# A nanobody interface with a Tenacibaculum STAS domain protein

The target was a STAS domain-containing protein from Tenacibaculum.

Target sequence: MALQITEKNGVFYLHGKINTSTVIPFTTHFEYMITQNKKVTINIDHVIEIDRDGLKAMKKLTYIASENHKVFLIIGYGCKDIYDDFNSSQVA

Starting nanobody (VHH), numbered sequentially along the chain: EVQLVESGGGLVQPGRSLTLSCAASGSISSTDLMGWYRQAPGKQRELVAAIRAGVTDYADSVKGRFTISRDNAKNSIYLQMNSLRPEDTALYYCARFDISSLSVAYWGQGTQVTVSS

Structure prediction before any mutation:
């Protein structure tokens, strides 16, 4: 259960899982990146799992950025579990 | 190569405080992602606190009671544990993460904390 992070042109590309076992180091890392940058963008194209703890962490990071007059932006189309839930909701 | 050595564990009564220290023998930087894990008897090892530079995060079970900190001059991180409870009894490990994988690259040997009447 690993999460890989690479950076290209100011975008952090995530590969793997954002779940209970990765969420504390994930949040600590990206909260730090928010202190260092006006905008932090993560690409989730290759994220294969985001559980409830992962979603809570992404909401927390967005809130922290906004409170500090910065931007935490999530882009990409990669988490099948979340995408399947989103598509089901839109179809219904 | 980094070696991590924990100290400060012991037997304490519930409600008391204890400070754990983790000294590194290799180079660590203020931007290294570091943390404290604990393992209670019969339980899996769990991360309780993490720090990178001045940014910290905590497990819900210890938030408000434990504080992680760093002293760059002493090449050390600390865990201040207040309002200790019997369920905090565990072997506590210092850890340094690999940023690219967010997994532990180096473990300490552990220091025992026992909270008992």
């Amino acid at each position: 259960m690993a999460l890989q992070i690479t950076e290209k042109n100011g975008v952090f590309y995530l590969h793997g899982k954002i779940n209970t076992s990765t969420v504390i180091p994930f949040t600590t890392h990206f909260e730090y990146m928010i202190t260092q940058n006006k905008k932090v963008t993560i690409n989730i194209d290759h994220v294969i799992e985001i559980d409830r703890d992962g979603l809570k962490a992404m909401k927390k990071l967005t809130y922290i950025a906004s409170e500090n007059h910065k931007v935490f932006l999530i882009i990409g189309y990669g988490c099948k579990d979340i995408y399947d839930d989103f598509n089901s909701s839109q179809v219904a | 190569e980094v070696q991590l050595v924990e100290s400060g564990g012991g037997l304490v009564q519930p409600g008391r405080s204890l400070t754990l220290s983790c000294a590194a023998s290799g180079s660590i930087s203020s931007t290294d992602l570091m943390g404290w894990y604990r393992q209670a008897p019969g339980k899996q090892r769990e991360l309780v606190a993490a720090i990178r530079a001045g940014v910290t995060d905590y497990a819900d079970s210890v938030k408000g009671r434990f504080t992680i900190s760093r002293d760059n001059a002493k090449n050390s991180i600390y865990l201040q544990m207040n309002s200790l409870r019997p369920e905090d009894t565990a072997l506590y490990y210092c850890a340094r993460f690999d940023i690219s994988s967010l997994s532990v690259a180096y473990w300490g040997q552990g220091t025992q904390v026992t909270v008992s009447s």

All structures and effects described here were predicted by computation, and none was measured in an experiment.

## CDR3 and its neighbouring loops

The first trial made two edits in the binder's CDR3, Ser101Asp and Leu102Asp. The variant ranked far worse than the starting design, which remained the incumbent, the best design so far. Binder Leu102 had nestled among target Leu3 and Ile5 on a strand and Pro25 and Phe26 on a helix, while Ser101 had only grazed target Leu3 and Gln4. With the aspartates, the binder could not be placed reliably. Burying a carboxylate among nonpolar groups is costly, so position 102 was the likelier cause, although the edits were not separated.

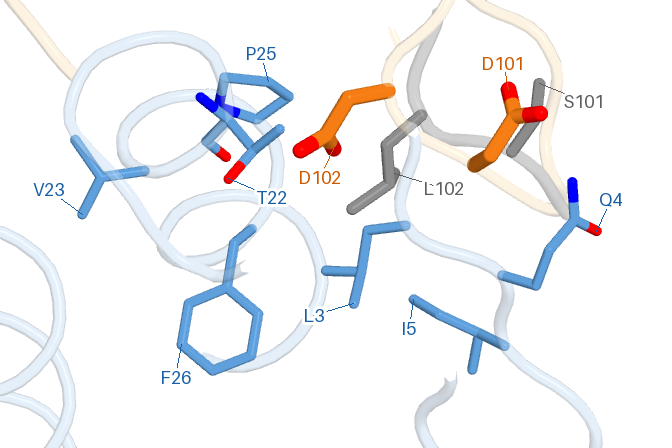
Leu102Asp and Ser101Asp laid onto the earlier design's pose, with old side chains in gray, new ones in orange, and target residues, including Leu3, Ile5, Pro25 and Phe26, in blue. These views use one predicted model apiece and draw its polar contacts as dashes; the description keeps to bonds found in a majority of the models.

Thr56Pro in CDR2 and Ser100Ala in CDR3 came next, and together were predicted to diminish binding. Binder Thr56 had made glancing contact with target Glu31, and the backbone of Ser100 had hydrogen-bonded to that of target Ile5. The variant's position on the target was uncertain. Alanine can make the same backbone bond, so any harm from it may have come through loop shape. Proline, which restricts the backbone and lacks an amide hydrogen, could also have distorted CDR2.

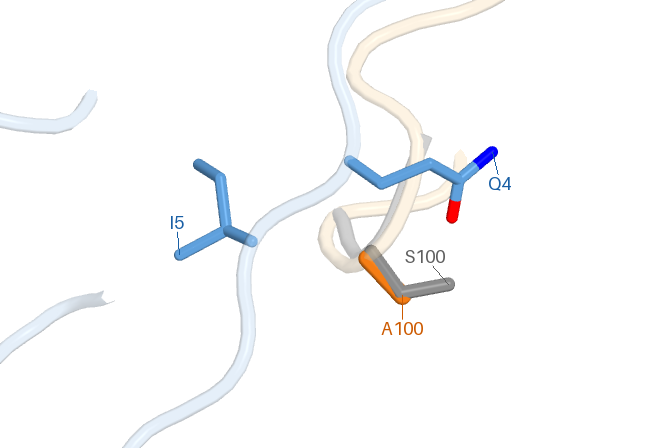
Binder edit Ser100Ala beside target Gln4 and Ile5.

The third trial combined Leu33Met in CDR1 with Leu102Trp, and predicted binding was essentially unchanged. Binder Met33 kept the contacts with target Pro25 and Thr28, Trp102 kept those of the leucine it replaced, and both reached target His29, as did binder Ile99. However, the backbone bond from Ser100 to target Ile5 disappeared, and binder Asp60 came near the like charge of target Asp53. These costs may have offset the added packing, and the edits were not kept.

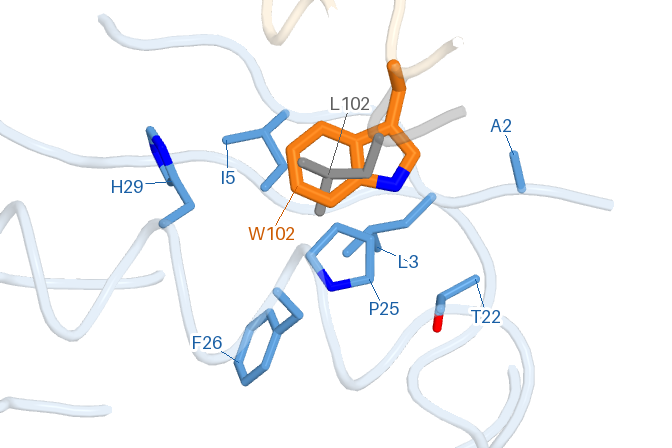
Binder edit Leu102Trp among target Leu3, Ile5, Pro25, Phe26 and His29.

With Val55Ile in CDR2 and Leu102Phe, the design ranked about level with the incumbent, which stayed in place. Binder Ile55 lay against target Thr28, Glu31 and Tyr32, as valine had. Phe102 retained the leucine's partners and added target His29, which binder Ile99 also contacted. The nonpolar patch seemed to have room for an aromatic ring, but the extra contact brought no evident advantage in this pairing.

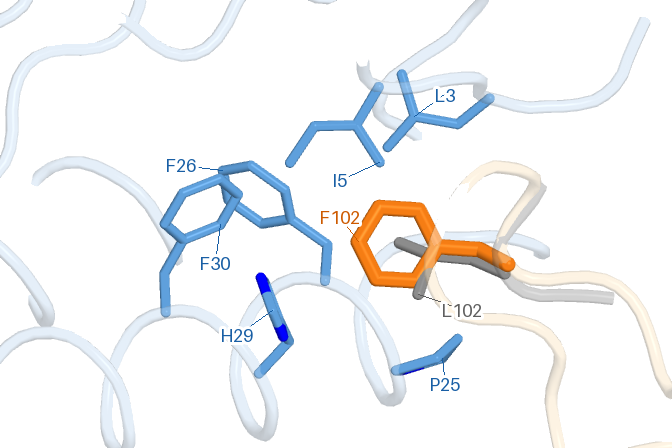
Binder edit Leu102Phe with target Leu3, Ile5, Pro25, Phe26, His29 and Phe30.

Val55Leu and Ser100Val, tried together, were predicted to destabilize the complex. Binder Val55 had rested on the target helix at Thr28, Glu31 and Tyr32, and Ser100 had bonded to the target strand at Ile5. No dependable model showed what replaced these contacts. Leucine may have fitted the helix less well, or the branched valine may have disturbed CDR3 where it met the strand.

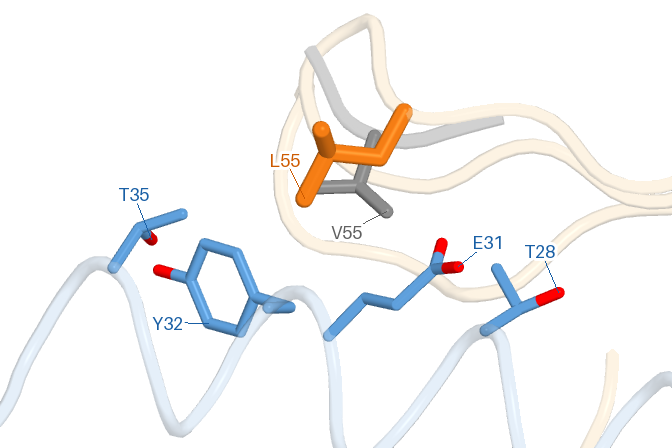
Binder edit Val55Leu facing target Thr28, Glu31, Tyr32 and Thr35.

## The loops around target His29 and Tyr32

The sixth trial made a single edit in CDR2, Ala53Gly, which was predicted to boost binding. The binder's alanine had leaned against target Tyr32, whereas glycine only brushed it, and binder Leu102 also lost its contact with target Leu3. The contacts therefore did not explain the gain. Glycine permits backbone angles that are unfavourable for other residues and may have relaxed the loop. This variant became the incumbent, and Gly53 was carried forward.

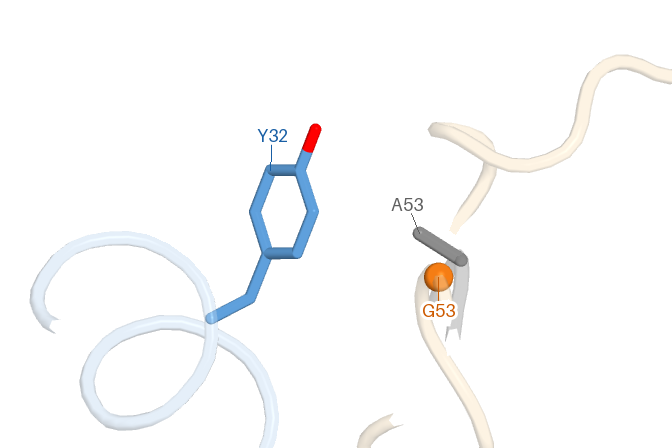
Binder edit Ala53Gly next to target Tyr32.

Ile99Thr, in CDR3, left computed binding about where it was. In the incumbent, binder Ile99 lay against target His29, and threonine did the same. Both residues branch at the beta carbon, so this contact may have depended more on shape than on a wholly nonpolar side chain. Isoleucine was retained.

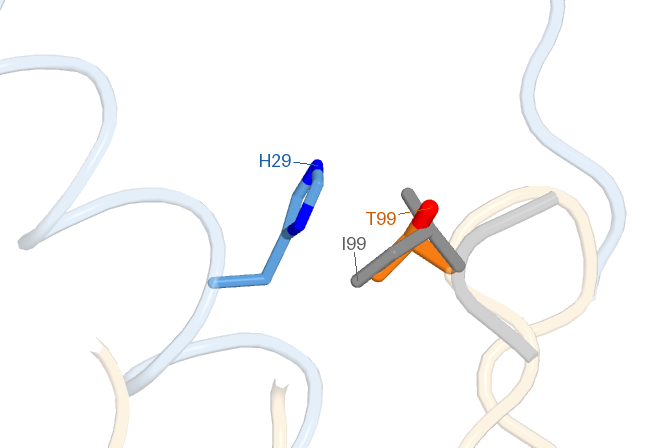
Binder edit Ile99Thr next to target His29.

When Thr31Leu in CDR1 was paired with Ser100Ile, computed binding went down sharply. Binder Thr31 had contacted target Tyr32 and Ser100 had made its backbone bond to target Ile5, but the variant had no trustworthy docked arrangement. Alanine, valine and isoleucine at position 100 had now all appeared in poorer designs, suggesting that the small, polar serine helped this stretch of loop. Each had come with another edit, however, and here the bulkier Leu31 could also have been responsible.

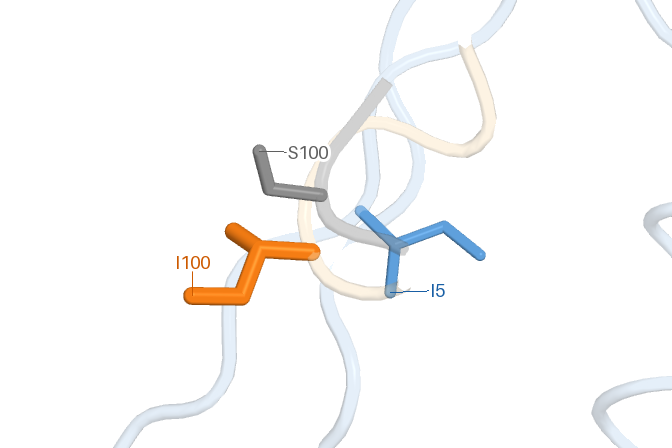
Binder edit Ser100Ile beside target Ile5.

The ninth trial introduced Gly54Arg in CDR2 and Ser103Glu in CDR3, and the ranking hardly moved. Neither original binder residue had a persistent contact with the target. Arg54 gained none, and Glu103 merely skimmed target Met1 and Ala2. Both charges probably stayed in water, where they would cost and contribute little. The incumbent was unchanged.

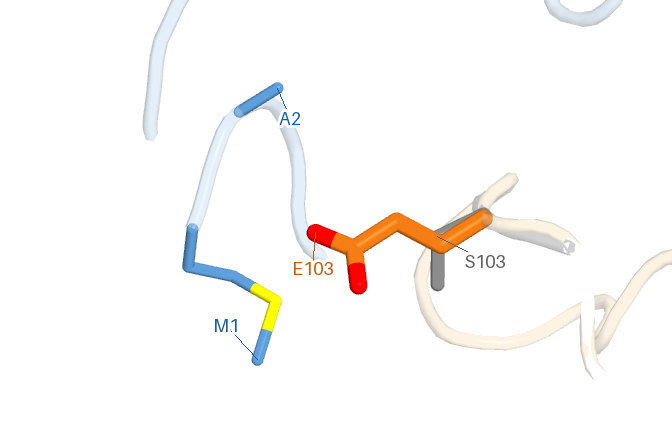
Binder edit Ser103Glu near target Met1 and Ala2.

Arg52Ala in CDR2, together with Ser101Gln, gave a poorer predicted binder. Binder Arg52 had hydrogen-bonded to target His29 and lain against Tyr32, and alanine kept only the tyrosine contact. Gln101 lightly touched target Met1, Leu3 and Gln4, while binder Leu102 regained target Leu3. Losing the reach to the histidine was a plausible cause, though a cost from glutamine could not be excluded.

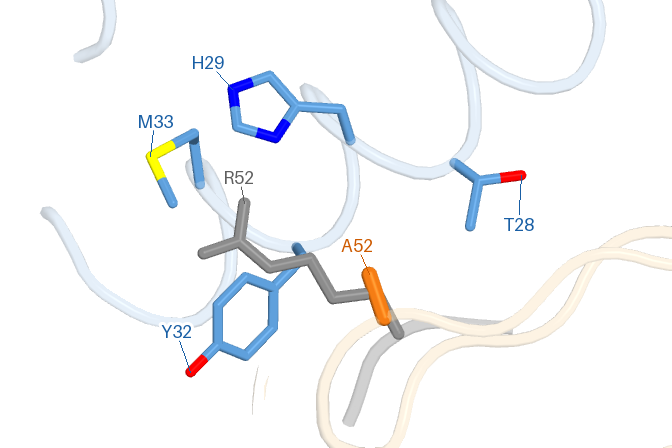
Binder edit Arg52Ala with target Thr28, His29, Tyr32 and Met33.

Two CDR2 edits, Ile51Leu and Gly53Ile, were then predicted to destabilize the complex severely. Binder Ile51 and Gly53 had made only faint contact with target Thr28 and Tyr32, respectively, and the variant could not be positioned with confidence. If glycine had improved on alanine by easing the loop's conformation, a bulky, branched isoleucine would be expected to suit it badly. The change at position 51 might also have altered the packing that supported the loop.

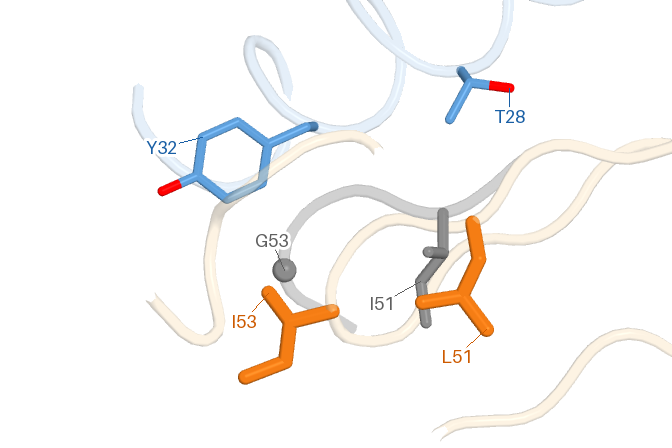
Binder edits Gly53Ile and Ile51Leu near target Thr28 and Tyr32.

## The strand edge and the helix face

The twelfth trial tested Ser101Ala alone, and it ranked worse than the incumbent. Binder Ser101 had sat loosely beside target Leu3 and Gln4. Alanine did likewise and also grazed target Ala2, while binder Leu102 recovered its contact with target Leu3. Nothing in these contacts accounted for the decline.

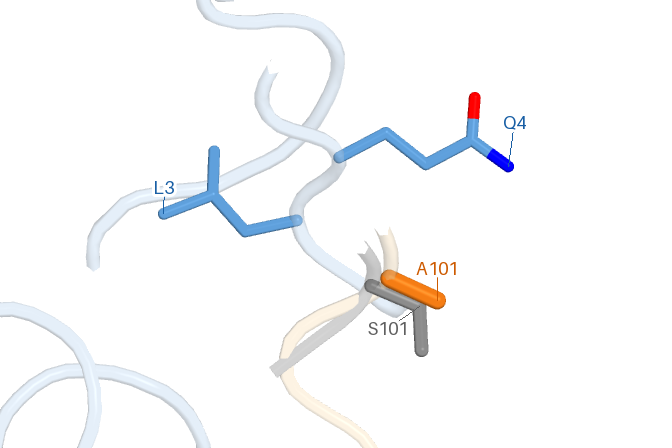
Binder edit Ser101Ala beside target Leu3 and Gln4.

Tyr58Phe in CDR2 with Ser101Ile made no appreciable difference to predicted binding, and neither was adopted. Either ring at binder position 58 only skirted target Ile24. Ile101 made slight contact with target Ala2, Leu3 and Gln4, and binder Leu102 again met target Leu3. Unless Phe58 masked a loss, position 101 did not appear to need a hydroxyl group or a small side chain.

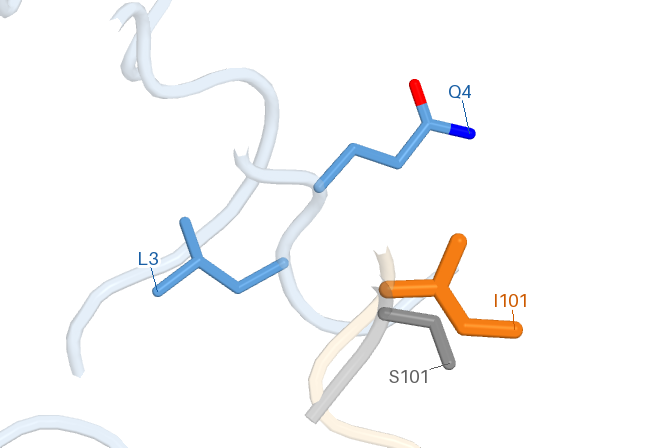
Binder edit Ser101Ile beside target Leu3 and Gln4.

The single edit Arg52Phe produced a far poorer predicted binder. Arginine had linked the binder to target His29 and Tyr32, whereas the phenylalanine variant yielded no reliable model of the complex. An aromatic ring might seem a natural partner for those residues, but phenylalanine is rigid and its side chain cannot donate a hydrogen bond. The site probably favoured a long, flexible chain with a polar end.

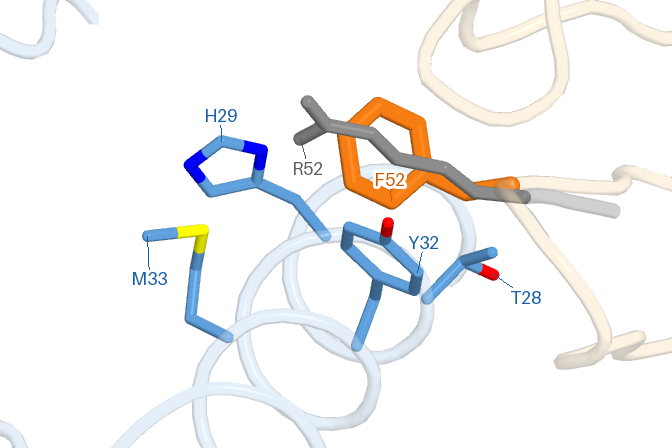
Binder edit Arg52Phe with target Thr28, His29, Tyr32 and Met33.

Arg52Val was next combined with Leu102Ile, and computed binding went down. Binder Val52 contacted target Thr28 and Tyr32 but lacked the hydrogen bond to His29. Ile102 kept target Ile5 and Pro25 and gained Leu3, while giving up Phe26 and His29. Both positions had thus lost touch with the histidine, and either the shorter reach of valine or the different branching of isoleucine could have contributed.

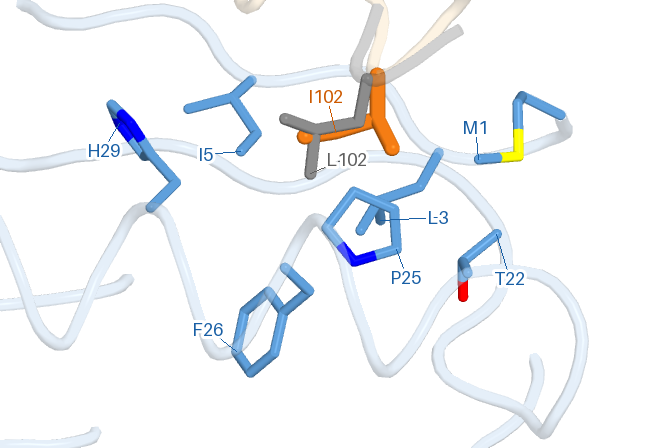
Binder edit Leu102Ile among target Leu3, Ile5, Pro25, Phe26 and His29.

The sixteenth trial joined Arg52Lys to Ser103Glu, a combination predicted to stabilize the complex. Binder Lys52 lay along target His29 and Tyr32 without arginine's hydrogen bond, Glu103 brushed target Ala2 where serine had made no lasting contact, and Leu102 regained target Leu3. The hydrogen bond was therefore dispensable in this setting. What lysine shared with arginine, unlike alanine, valine or phenylalanine, was a long, flexible, positively charged chain. The earlier neutral result with Glu103 hinted that lysine mattered more, but neither edit was tested alone. Both joined Gly53 in the new incumbent.

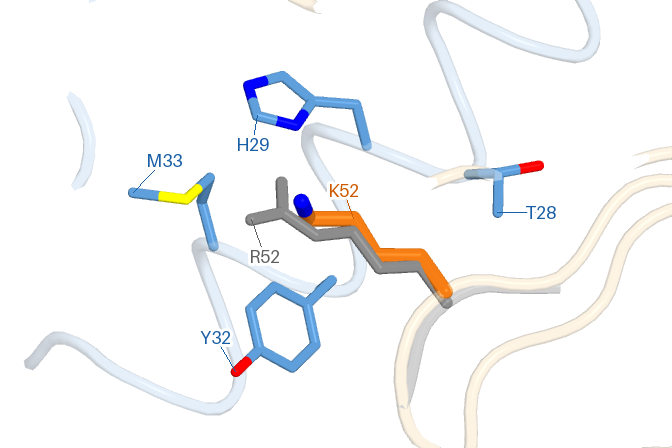
Binder edit Arg52Lys with target Thr28, His29, Tyr32 and Met33.

## The polar patch at target Thr28, Glu31 and Lys60

Asp57Asn in CDR2, made together with Ser101Ala, gave a better predicted binder. Binder Asp57 had touched target Ile24 and formed a salt bridge with target Lys60. Asn57 instead hydrogen-bonded to target Thr28, Glu31 and Lys60, while Ala101 stayed as loosely associated with target Leu3 and Gln4 as serine had been. An amide can both donate and accept hydrogen bonds, so it plausibly suited this mixed patch better than a carboxylate, which would attract the lysine but repel the glutamate. Both edits passed into the incumbent.

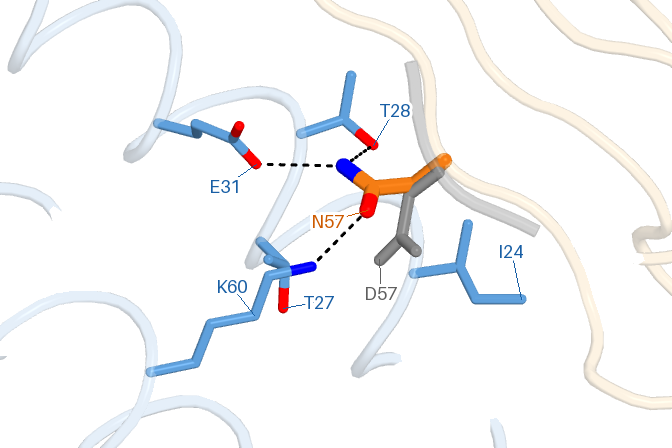
Binder edit Asp57Asn with target Ile24, Thr27, Thr28, Glu31 and Lys60.

Asn57Leu followed and was predicted to diminish binding. The binder's leucine settled against target Ile24 and Thr27, but the hydrogen bonds to Thr28, Glu31 and Lys60 were gone. Because leucine resembles asparagine in shape, the comparison suggested that the polar groups mattered and that nonpolar packing did not make up for them.

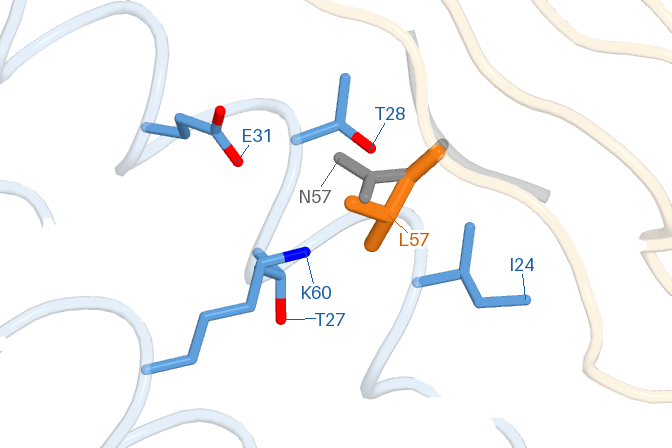
Binder edit Asn57Leu with target Ile24, Thr27, Thr28, Glu31 and Lys60.

The reversal Asn57Asp ranked worse than the incumbent. Binder Asp57 recovered the contact with target Ile24 and the salt bridge to Lys60, at the expense of asparagine's hydrogen-bond network. Since Ala101 stayed in place, this trial isolated position 57 and showed that the predictions preferred the amide. Together with the earlier decline for Ser101Ala alone, it pointed to Asn57 as the source of the gain when the two were introduced together.

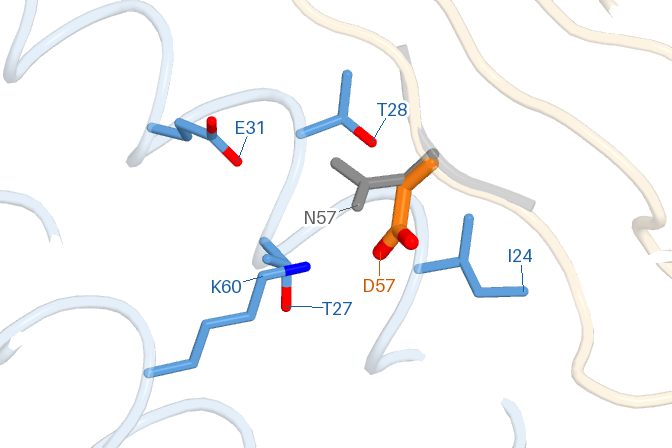
Binder edit Asn57Asp with target Ile24, Thr27, Thr28, Glu31 and Lys60.

## The interface as a whole

The best design came from the seventeenth trial and carried Arg52Lys, Ala53Gly, Asp57Asn, Ser101Ala and Ser103Glu. It ranked far better than the starting nanobody, and its interface was predicted with moderate confidence.

Final sequence: EVQLVESGGGLVQPGRSLTLSCAASGSISSTDLMGWYRQAPGKQRELVAAIKGGVTNYADSVKGRFTISRDNAKNSIYLQMNSLRPEDTALYYCARFDISALEVAYWGQGTQVTVSS

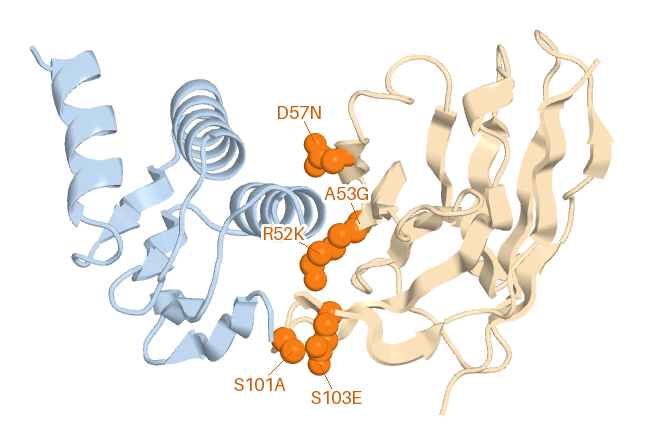
The whole final complex, with the target in pale blue, the binder in pale orange, and side chains that differ from the start as orange spheres.

The predictions favoured a binder that covered the target's helix while pairing CDR3 with its N-terminal strand. In the final model, the backbones of binder Ser100 and Leu102 bonded to those of target Ile5 and Leu3, and the Leu102 side chain sat among target Leu3, Ile5, Pro25 and Phe26. Leucine or an aromatic residue was accommodated at position 102, whereas designs with aspartate or isoleucine there, or with a nonpolar replacement for Ser100, ranked worse, always alongside another edit.

Along the target helix, from Ile24 to Tyr32, binder Thr31, Leu33, framework Leu47, Ala50, Val55, Phe97 and Ile99 supplied a largely nonpolar surface, though not all were varied. The clearest predicted preferences lay in CDR2: a long, flexible, basic residue at 52 against target His29 and Tyr32, glycine at 53, and asparagine at 57 to connect target Thr28, Glu31 and Lys60. Binder positions 54, 101 and 103 were peripheral and gave no simple rule. The predictions argued against phenylalanine at 52 and against aspartate or leucine at 57 and, less certainly, against short side chains at 52 or bulk at 53.